Antibody mutations at a bacterial DNA-repair methyltransferase

The site on this bacterial methylated-DNA–[protein]-cysteine S-methyltransferase poses a problem of mixed chemistry. Its helices and loops place nonpolar side chains beside charges of both signs, so an antibody has to cover greasy surface while finding partners for the polar groups it takes out of water.

Target sequence: MSNFYKEVYKVTKKIPKGKISTYGRIAVILGKPRAARAVGYALHVSKDDTIPWQRVINSKGQISFKGDTVRYLLQKEILSSEGIEFDENNTVDLKKYGWP

Starting antibody Fv: VH: QVQLVQSGAEVKKPGASVKVSCKASGYTFTNSLMNWVRQAPGQGLEWMGWINPYSGRTNYAQKVQGRVTMTADTSTSTAYMDLRSLRSDDTAVYYCARLNRGENAVTIDVWGQGTTVTVSS VL: DIVMTQTPLSLSVTPGQPASISCKSSQSLLQKKGSNALYWYLQKPGQPPQLLIYKASNRFSGVPDRFSGSGSGTDFTLKISRVEAEDVGIYYCMQDPLFRVTFGQGTKVEIK

Predicted starting complex, target first:
Amino acid sequence: MSNFYKEVYKVTKKIPKGKISTYGRIAVILGKPRAARAVGYALHVSKDDTIPWQRVINSKGQISFKGDTVRYLLQKEILSSEGIEFDENNTVDLKKYGWP
Amino acid sequence: QVQLVQSGAEVKKPGASVKVSCKASGYTFTNSLMNWVRQAPGQGLEWMGWINPYSGRTNYAQKVQGRVTMTADTSTSTAYMDLRSLRSDDTAVYYCARLNRGENAVTIDVWGQGTTVTVSS
Amino acid sequence: DIVMTQTPLSLSVTPGQPASISCKSSQSLLQKKGSNALYWYLQKPGQPPQLLIYKASNRFSGVPDRFSGSGSGTDFTLKISRVEAEDVGIYYCMQDPLFRVTFGQGTKVEIK
Repeated sequence: MSNFYKEVYKVTKKIPKGKISTYGRIAVILGKPRAARAVGYALHVSKDDTIPWQRVINSKGQISFKGDTVRYLLQKEILSSEGIEFDENNTVDLKKYGWP
Repeated sequence: QVQLVQSGAEVKKPGASVKVSCKASGYTFTNSLMNWVRQAPGQGLEWMGWINPYSGRTNYAQKVQGRVTMTADTSTSTAYMDLRSLRSDDTAVYYCARLNRGENAVTIDVWGQGTTVTVSS
Repeated sequence: DIVMTQTPLSLSVTPGQPASISCKSSQSLLQKKGSNALYWYLQKPGQPPQLLIYKASNRFSGVPDRFSGSGSGTDFTLKISRVEAEDVGIYYCMQDPLFRVTFGQGTKVEIK
């Protein structure tokens, strides 16, 4: 497992319940501002059951829907239970819920 | 290390209720859904529903809707399934099973050891 | 609810020979991404079920490569290239692990 993946997981674990971050924001925190897609891939392949993967969404404030309905709905269910509100366009207010 | 440990076997009379517990360890209990699945003697698997342990939100199978209540206690990482108005055809092994988001897919990946509930007069 | 139909319901196999189990769903399990929400489980005697295959064709961690899944839409197949004594048990297909989950009736695999 690459050091980049380990760093992604360390940052992601810091996101508190009821807060969210974005793939691009995590990439910036890691000093690799163009690596948003690599952050997404690292979280996708994570084997650590303690990583709060659900707390990372895209820069539009939306869960990345790629035609994987089961993953999309599970992420939405868990985030909603954590207190994250989705508007009528399935969009989260990044100013209200954003971390850091 | 992920482990689901269920309460012991129960013998009940028709009309009674049973409450089965499922204690989770080795993962963040509130980050996953907990399923309940039962299996009558010599029969196949029958899904009963799931609970979101954080919110208490549930989704029940139609066959048991109105007779089942699923709850969770986040302080003890324990899920519960309460089945009321028991009938002889509720005799089964009852499993809890974790819905894991997985590295590659959302799956039901870890099962408890099962709890035998026998309903007889 | 989506009905899952397995055939055969029972299968007796000579050790080292292949086995094949069919699962048909009453509705398509194909998602927009092109993956299928179809899963295979093995329940060995006296044990809870264990996951073998997820998303129709992907082996779960630790599952031997003699197990393979295929199919799309409504028709799915689990194949065991060489059946071993430890493969004895009841095989179930399952659809959609998030919402209204349904299982096939099961296929009992025995060694003859």

Every effect on binding described here comes from a computed score of a modelled structure, not from an experiment. Numbering is sequential along each chain, rather than by an antibody scheme. Antibody residues are marked heavy or light, and unmarked residues belong to the target. Each step mutates the parent, meaning the best design so far, and is compared with it.

1. Q: What does heavy S55→L do in CDR-H2? A: It ranks lower, and the starting design remains the parent. The serine rests against target S81, on a helix. The leucine variant cannot be placed reliably, so its contacts are unknown, though a larger, nonpolar side chain may fit poorly against this small polar neighbour.

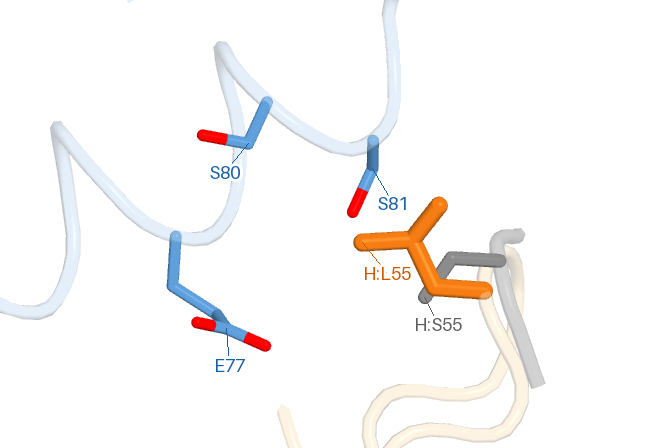
Heavy S55→L is shown with target E77, S80 and S81, with the old side chain gray, the new one orange and target residues blue. Throughout, dashed lines are the polar contacts of just the one model drawn; a bond that most other predictions lack is treated as absent in the text.

2. Q: How does heavy N31→F fare in CDR-H1? A: It is predicted to stabilize the complex greatly and becomes the parent. Asparagine hydrogen-bonds to Q54, whereas phenylalanine lies against a stretch of loop comprising T50, I51, P52, Q54 and R55. Elsewhere, heavy R101 gains a hydrogen bond to the S46 backbone and heavy L99 leaves L74. The ring's broad coverage probably outweighs the polar bond it replaces.

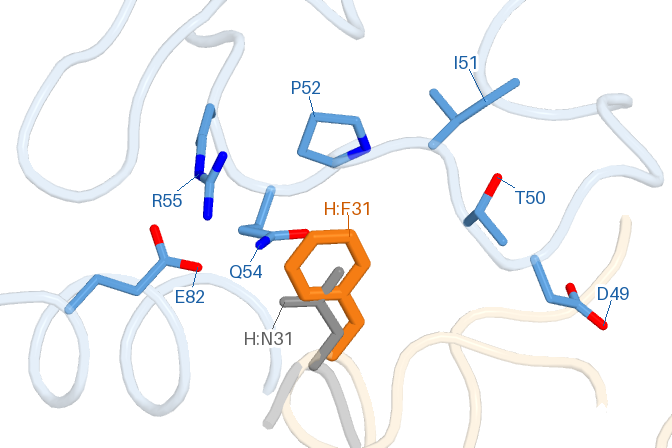
Heavy N31→F appears with target T50, I51, P52, Q54 and R55.

3. Q: What about its neighbour, heavy T30→W? A: This comes out far behind in the prediction and is dropped. Threonine only grazes I78, and the tryptophan variant has no dependable modelled arrangement. The bulky indole may be hard to accommodate, but there are no contacts to confirm that.

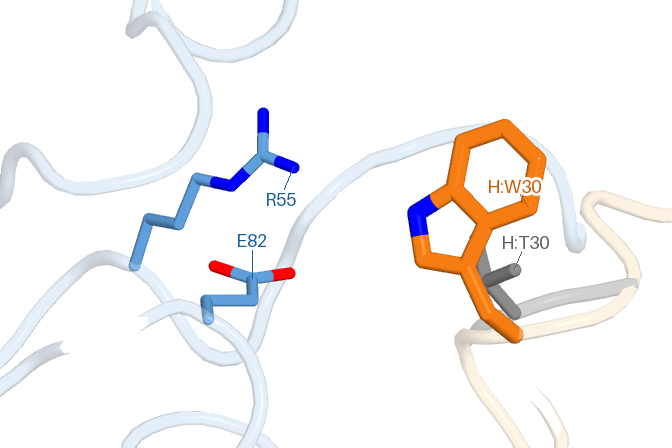
Heavy T30→W is drawn with target R55 and E82.

4. Q: What follows from heavy R101→K in CDR-H3? A: The predicted effect is positive, and the mutation is kept. Both residues pack against W53, hydrogen-bond to the backbone of L43 and H44, and sit near the like charge of R71. Lysine bonds to the S46 side chain instead of its backbone, and packs against R71, while backbone bonds from heavy positions 101 and 102 to R71 disappear. Heavy E103 also settles against V45 and K47. The slimmer cation may let the whole loop seat better.

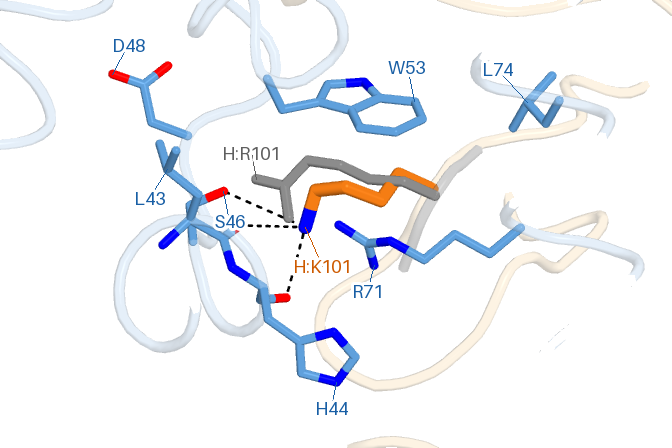
Heavy R101→K is shown among target L43, H44, S46, W53 and R71.

5. Q: How does the complex respond to heavy N52→P in CDR-H2? A: The variant is inferior by the score, so asparagine stays. Proline still touches E77 but cannot reproduce the hydrogen bonds to E77 and S81. The antibody also shifts: heavy F31 trades T50 and I51 for I78 and E82, and heavy T28 loses its backbone bond with D49. Asparagine's bonds seem to help keep the interface in register.

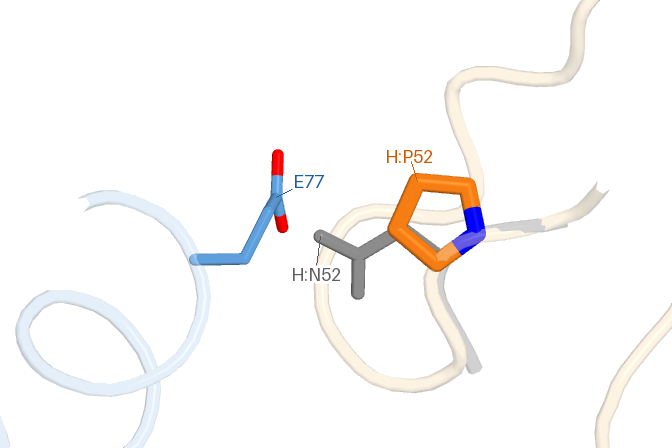
Heavy N52→P is shown with target E77, the old antibody overlaid on the new pose.

6. Q: What happens with heavy R98→S, at the base of CDR-H3? A: It is predicted to destabilize the complex severely and is discarded. Arginine forms a salt bridge with D49 in a target loop. The serine variant yields no trustworthy structure, but a short, neutral side chain cannot make that bridge, which is a likely cause.

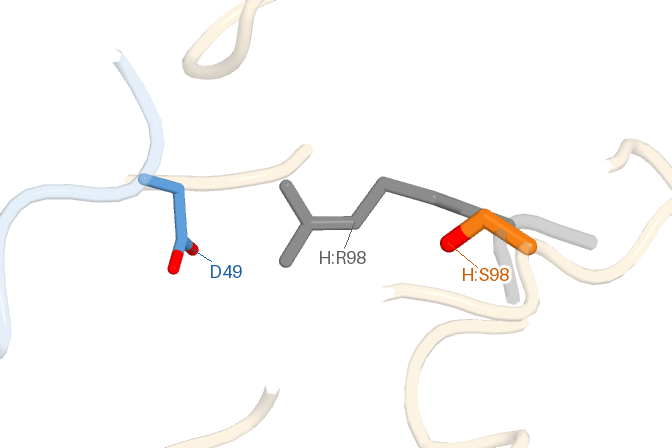
Heavy R98→S is drawn with target D49.

7. Q: Where does heavy L33→Y, in CDR-H1, rank? A: Far lower, leaving the parent unchanged. Tyrosine meets L74 and E77 just as leucine does, but heavy N52 loses its hydrogen bond and packing with E77, and heavy T28 loses its backbone bond with D49. The larger ring apparently keeps its own contacts at its neighbours' expense.

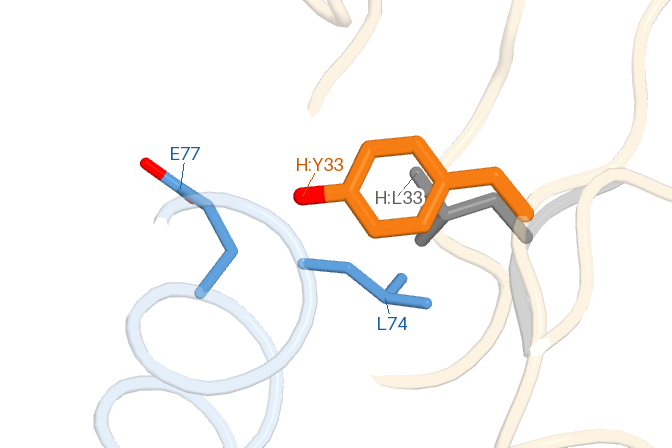
Heavy L33→Y appears with target L74 and E77.

8. Q: What is the effect of light D96→G in CDR-L3? A: It comes out about level in the prediction and is not adopted. Aspartate and glycine each merely brush V70, which suggests that the carboxylate contributes little to this parent's interface.

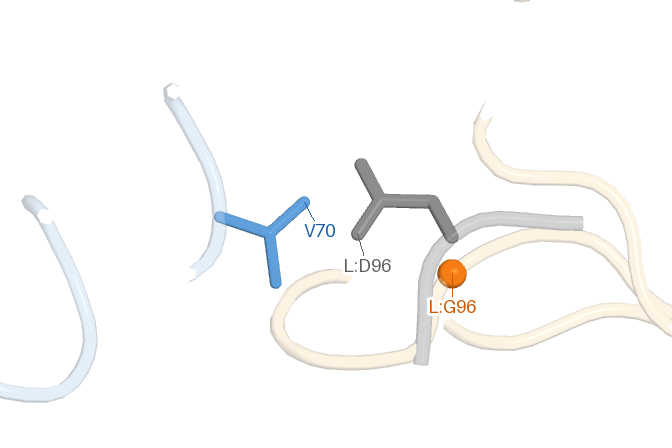
Light D96→G is shown with target V70.

9. Q: How does heavy L33→I compare with the parent? A: It comes out behind in the prediction, and leucine is retained. Isoleucine has the same atoms but branches closer to the backbone, and packing against L74 and E77 dwindles to a faint touch. Together with the tyrosine result, this suggests that the position needs a particular shape as well as nonpolar character.

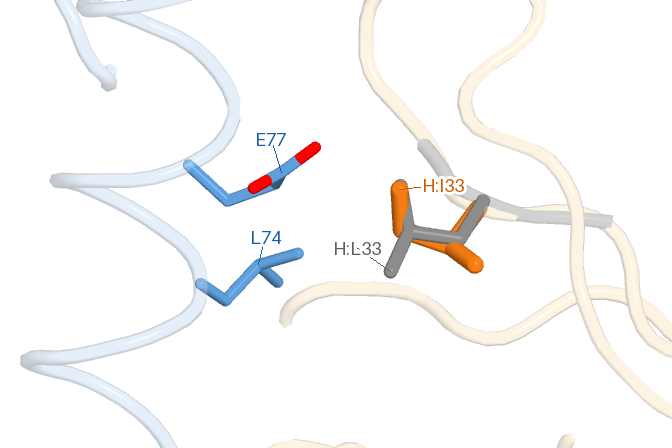
Heavy L33→I is drawn with target L74 and E77.

10. Q: What comes of heavy V106→L in CDR-H3? A: The predicted effect is strongly negative, so valine stays. It nestles against V70, R71 and L74 along one helix face. No reliable placement emerges for the leucine variant; perhaps the space is too snug for a longer side chain.

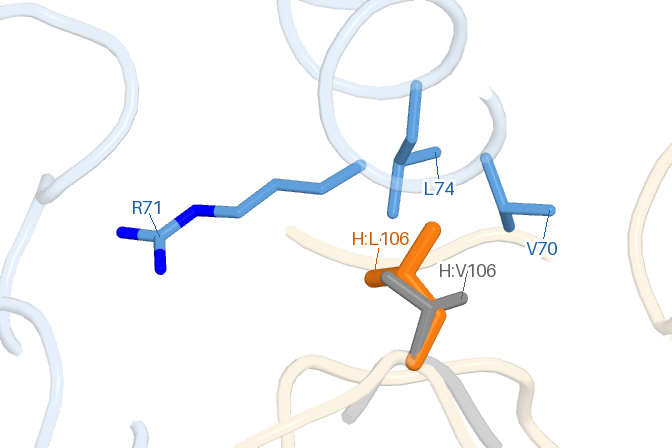
Heavy V106→L appears with target V70, R71 and L74.

11. Q: And heavy R98→F? A: It is far inferior by the score and is set aside. The salt bridge to D49 gives way to a glancing contact, and heavy T28 and heavy N100 also lose their hydrogen bonds with that residue. New contacts, from heavy L99 to L74 and from the CDR-H3 backbone to R71, do not compensate. With serine also ranking far lower, arginine appears to anchor a polar network around D49.

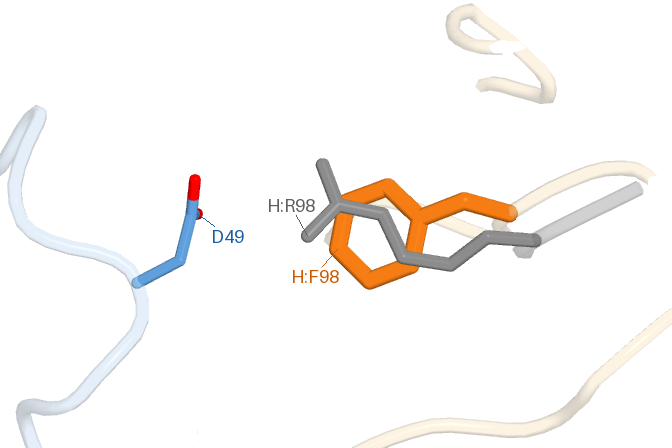
Heavy R98→F is shown with target D49.

12. Q: What does heavy S55→Y change? A: It is predicted to destabilize the complex, and the parent stands. Despite its size, tyrosine scarcely reaches S81, against which serine packs. Both leucine and tyrosine therefore point to a preference for a small residue here.

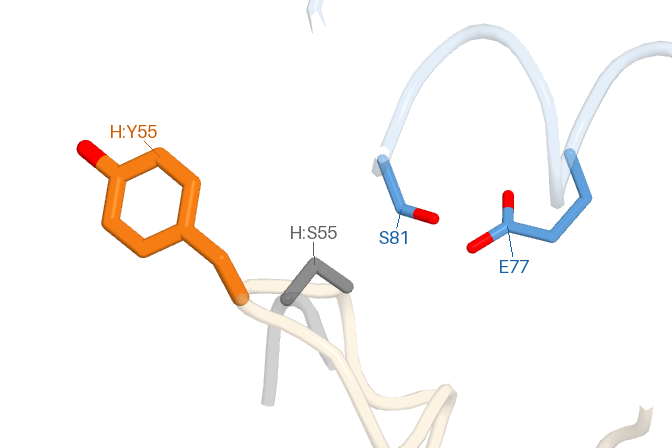
Heavy S55→Y is drawn with target E77 and S81.

13. Q: How does heavy Y54→N, in CDR-H2, perform? A: It comes out ahead in the prediction and is carried forward. Tyrosine hydrogen-bonds to K17 and leans on K17, S81 and E82. Asparagine gives up packing with K17 and E82, but keeps the K17 bond and adds bonds to both the side chain and backbone of S81. On this polar patch, a compact amide that can donate and accept hydrogen bonds is plausibly worth more than a ring.

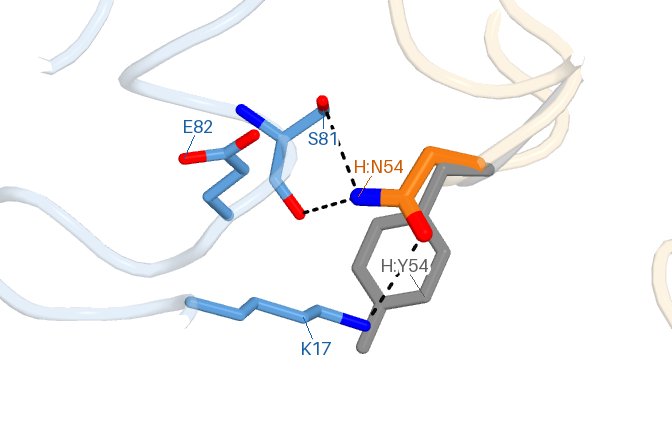
Heavy Y54→N appears with target K17, S81 and E82.

14. Q: What results from light Q31→L in CDR-L1? A: The ranking is essentially unchanged, and glutamine stays. Its hydrogen bonds to the backbone of T69 and V70 are lost, and leucine only skims G67 and T69. In CDR-L3, light F99 picks up V70 and L74 as light P97 and light L98 lose helix contacts. These changes do not clearly explain the tie.

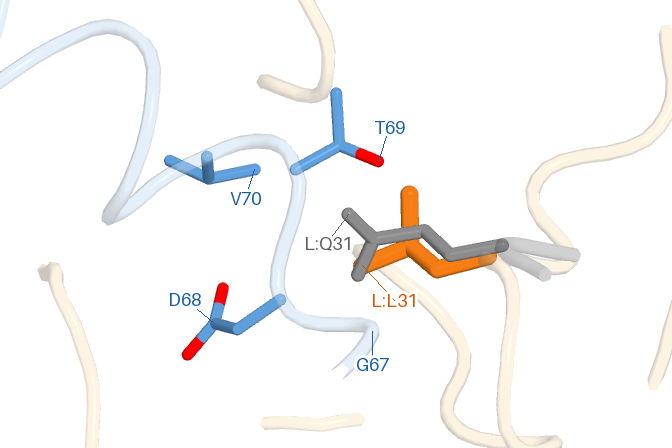
Light Q31→L is shown with target G67, D68, T69 and V70.

15. Q: How does light F99→L fare in CDR-L3? A: It is superior by the score and becomes the parent. Phenylalanine packs against L73, while leucine reaches both V70 and L73. Light P97 and light L98 lose their packing on that helix, but heavy N52 gains a bond to the E77 backbone, and heavy K101 and heavy N104 gain contacts with H44. The smaller aliphatic side chain may suit this nonpolar patch and allow the heavy chain to settle closer.

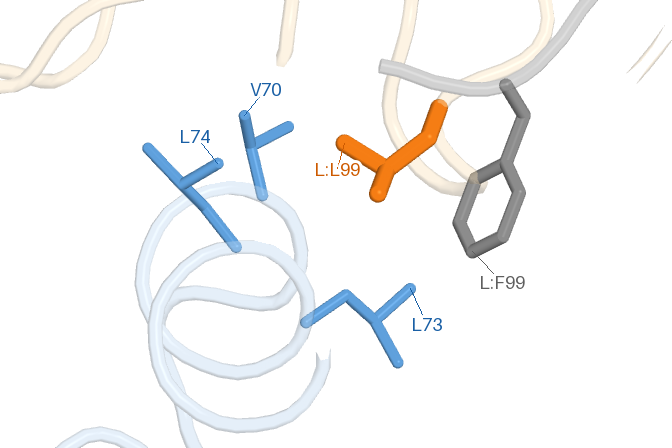
Light F99→L is drawn with target V70, L73 and L74.

16. Q: What does light Q31→N do? A: The predicted effect is about neutral, so the parent is kept. In this parent, glutamine packs against D68 and hydrogen-bonds to T69. The shorter asparagine instead touches F65 and G67 and bonds to the G67 backbone. Heavy L99 gains V70 and heavy K101 gains bonds to S46, while heavy N104 stops packing against H44. One set of contacts seems to substitute for another.

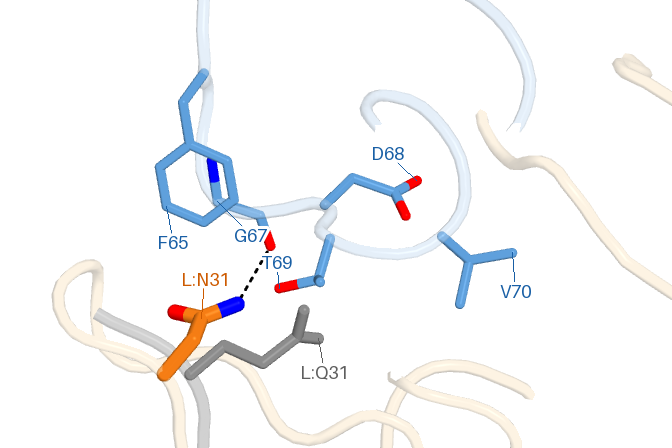
Light Q31→N appears with target F65, G67, D68, T69 and V70.

The best design overall carries heavy N31→F + heavy Y54→N + heavy R101→K + light F99→L. It ranks far higher than the start, and its interface is predicted with confidence.

Final sequences: VH: QVQLVQSGAEVKKPGASVKVSCKASGYTFTFSLMNWVRQAPGQGLEWMGWINPNSGRTNYAQKVQGRVTMTADTSTSTAYMDLRSLRSDDTAVYYCARLNKGENAVTIDVWGQGTTVTVSS VL: DIVMTQTPLSLSVTPGQPASISCKSSQSLLQKKGSNALYWYLQKPGQPPQLLIYKASNRFSGVPDRFSGSGSGTDFTLKISRVEAEDVGIYYCMQDPLLRVTFGQGTKVEIK

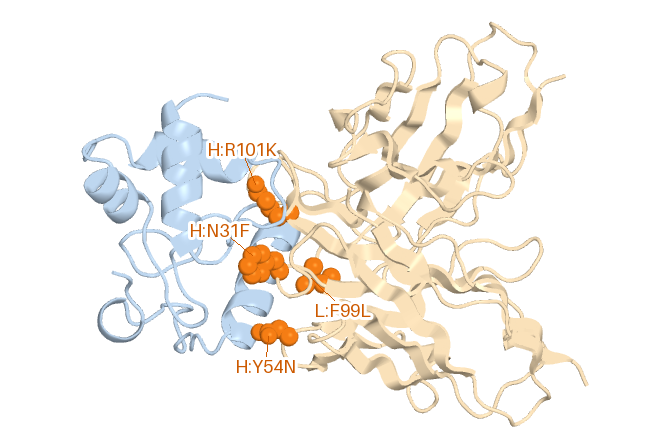
The whole final complex is shown with the target pale blue, the antibody pale orange and the side chains that differ from the start as orange spheres.

Against the target's loops, the predictions favor an aromatic ring at heavy 31 to cover the stretch from T50 to R55, and arginine at heavy 98 to pair with D49. At heavy 101 they prefer lysine to arginine, beside W53 and the backbone of L43 and H44. Along the nonpolar helix face of V70, L73 and L74, they favor closely fitted aliphatic side chains: leucine at heavy 33, valine at heavy 106 and leucine at light 99. Around K17, E77 and S81, they favor compact polar residues, with asparagines at heavy 52 and 54 and serine at heavy 55.

The predictions argue against removing the charge at heavy 98, placing proline at heavy 52, changing the branching at heavy 33, or adding bulk at heavy 30, 33, 55 or 106. Light 31 and light 96 tolerate the replacements tried, with no predicted gain.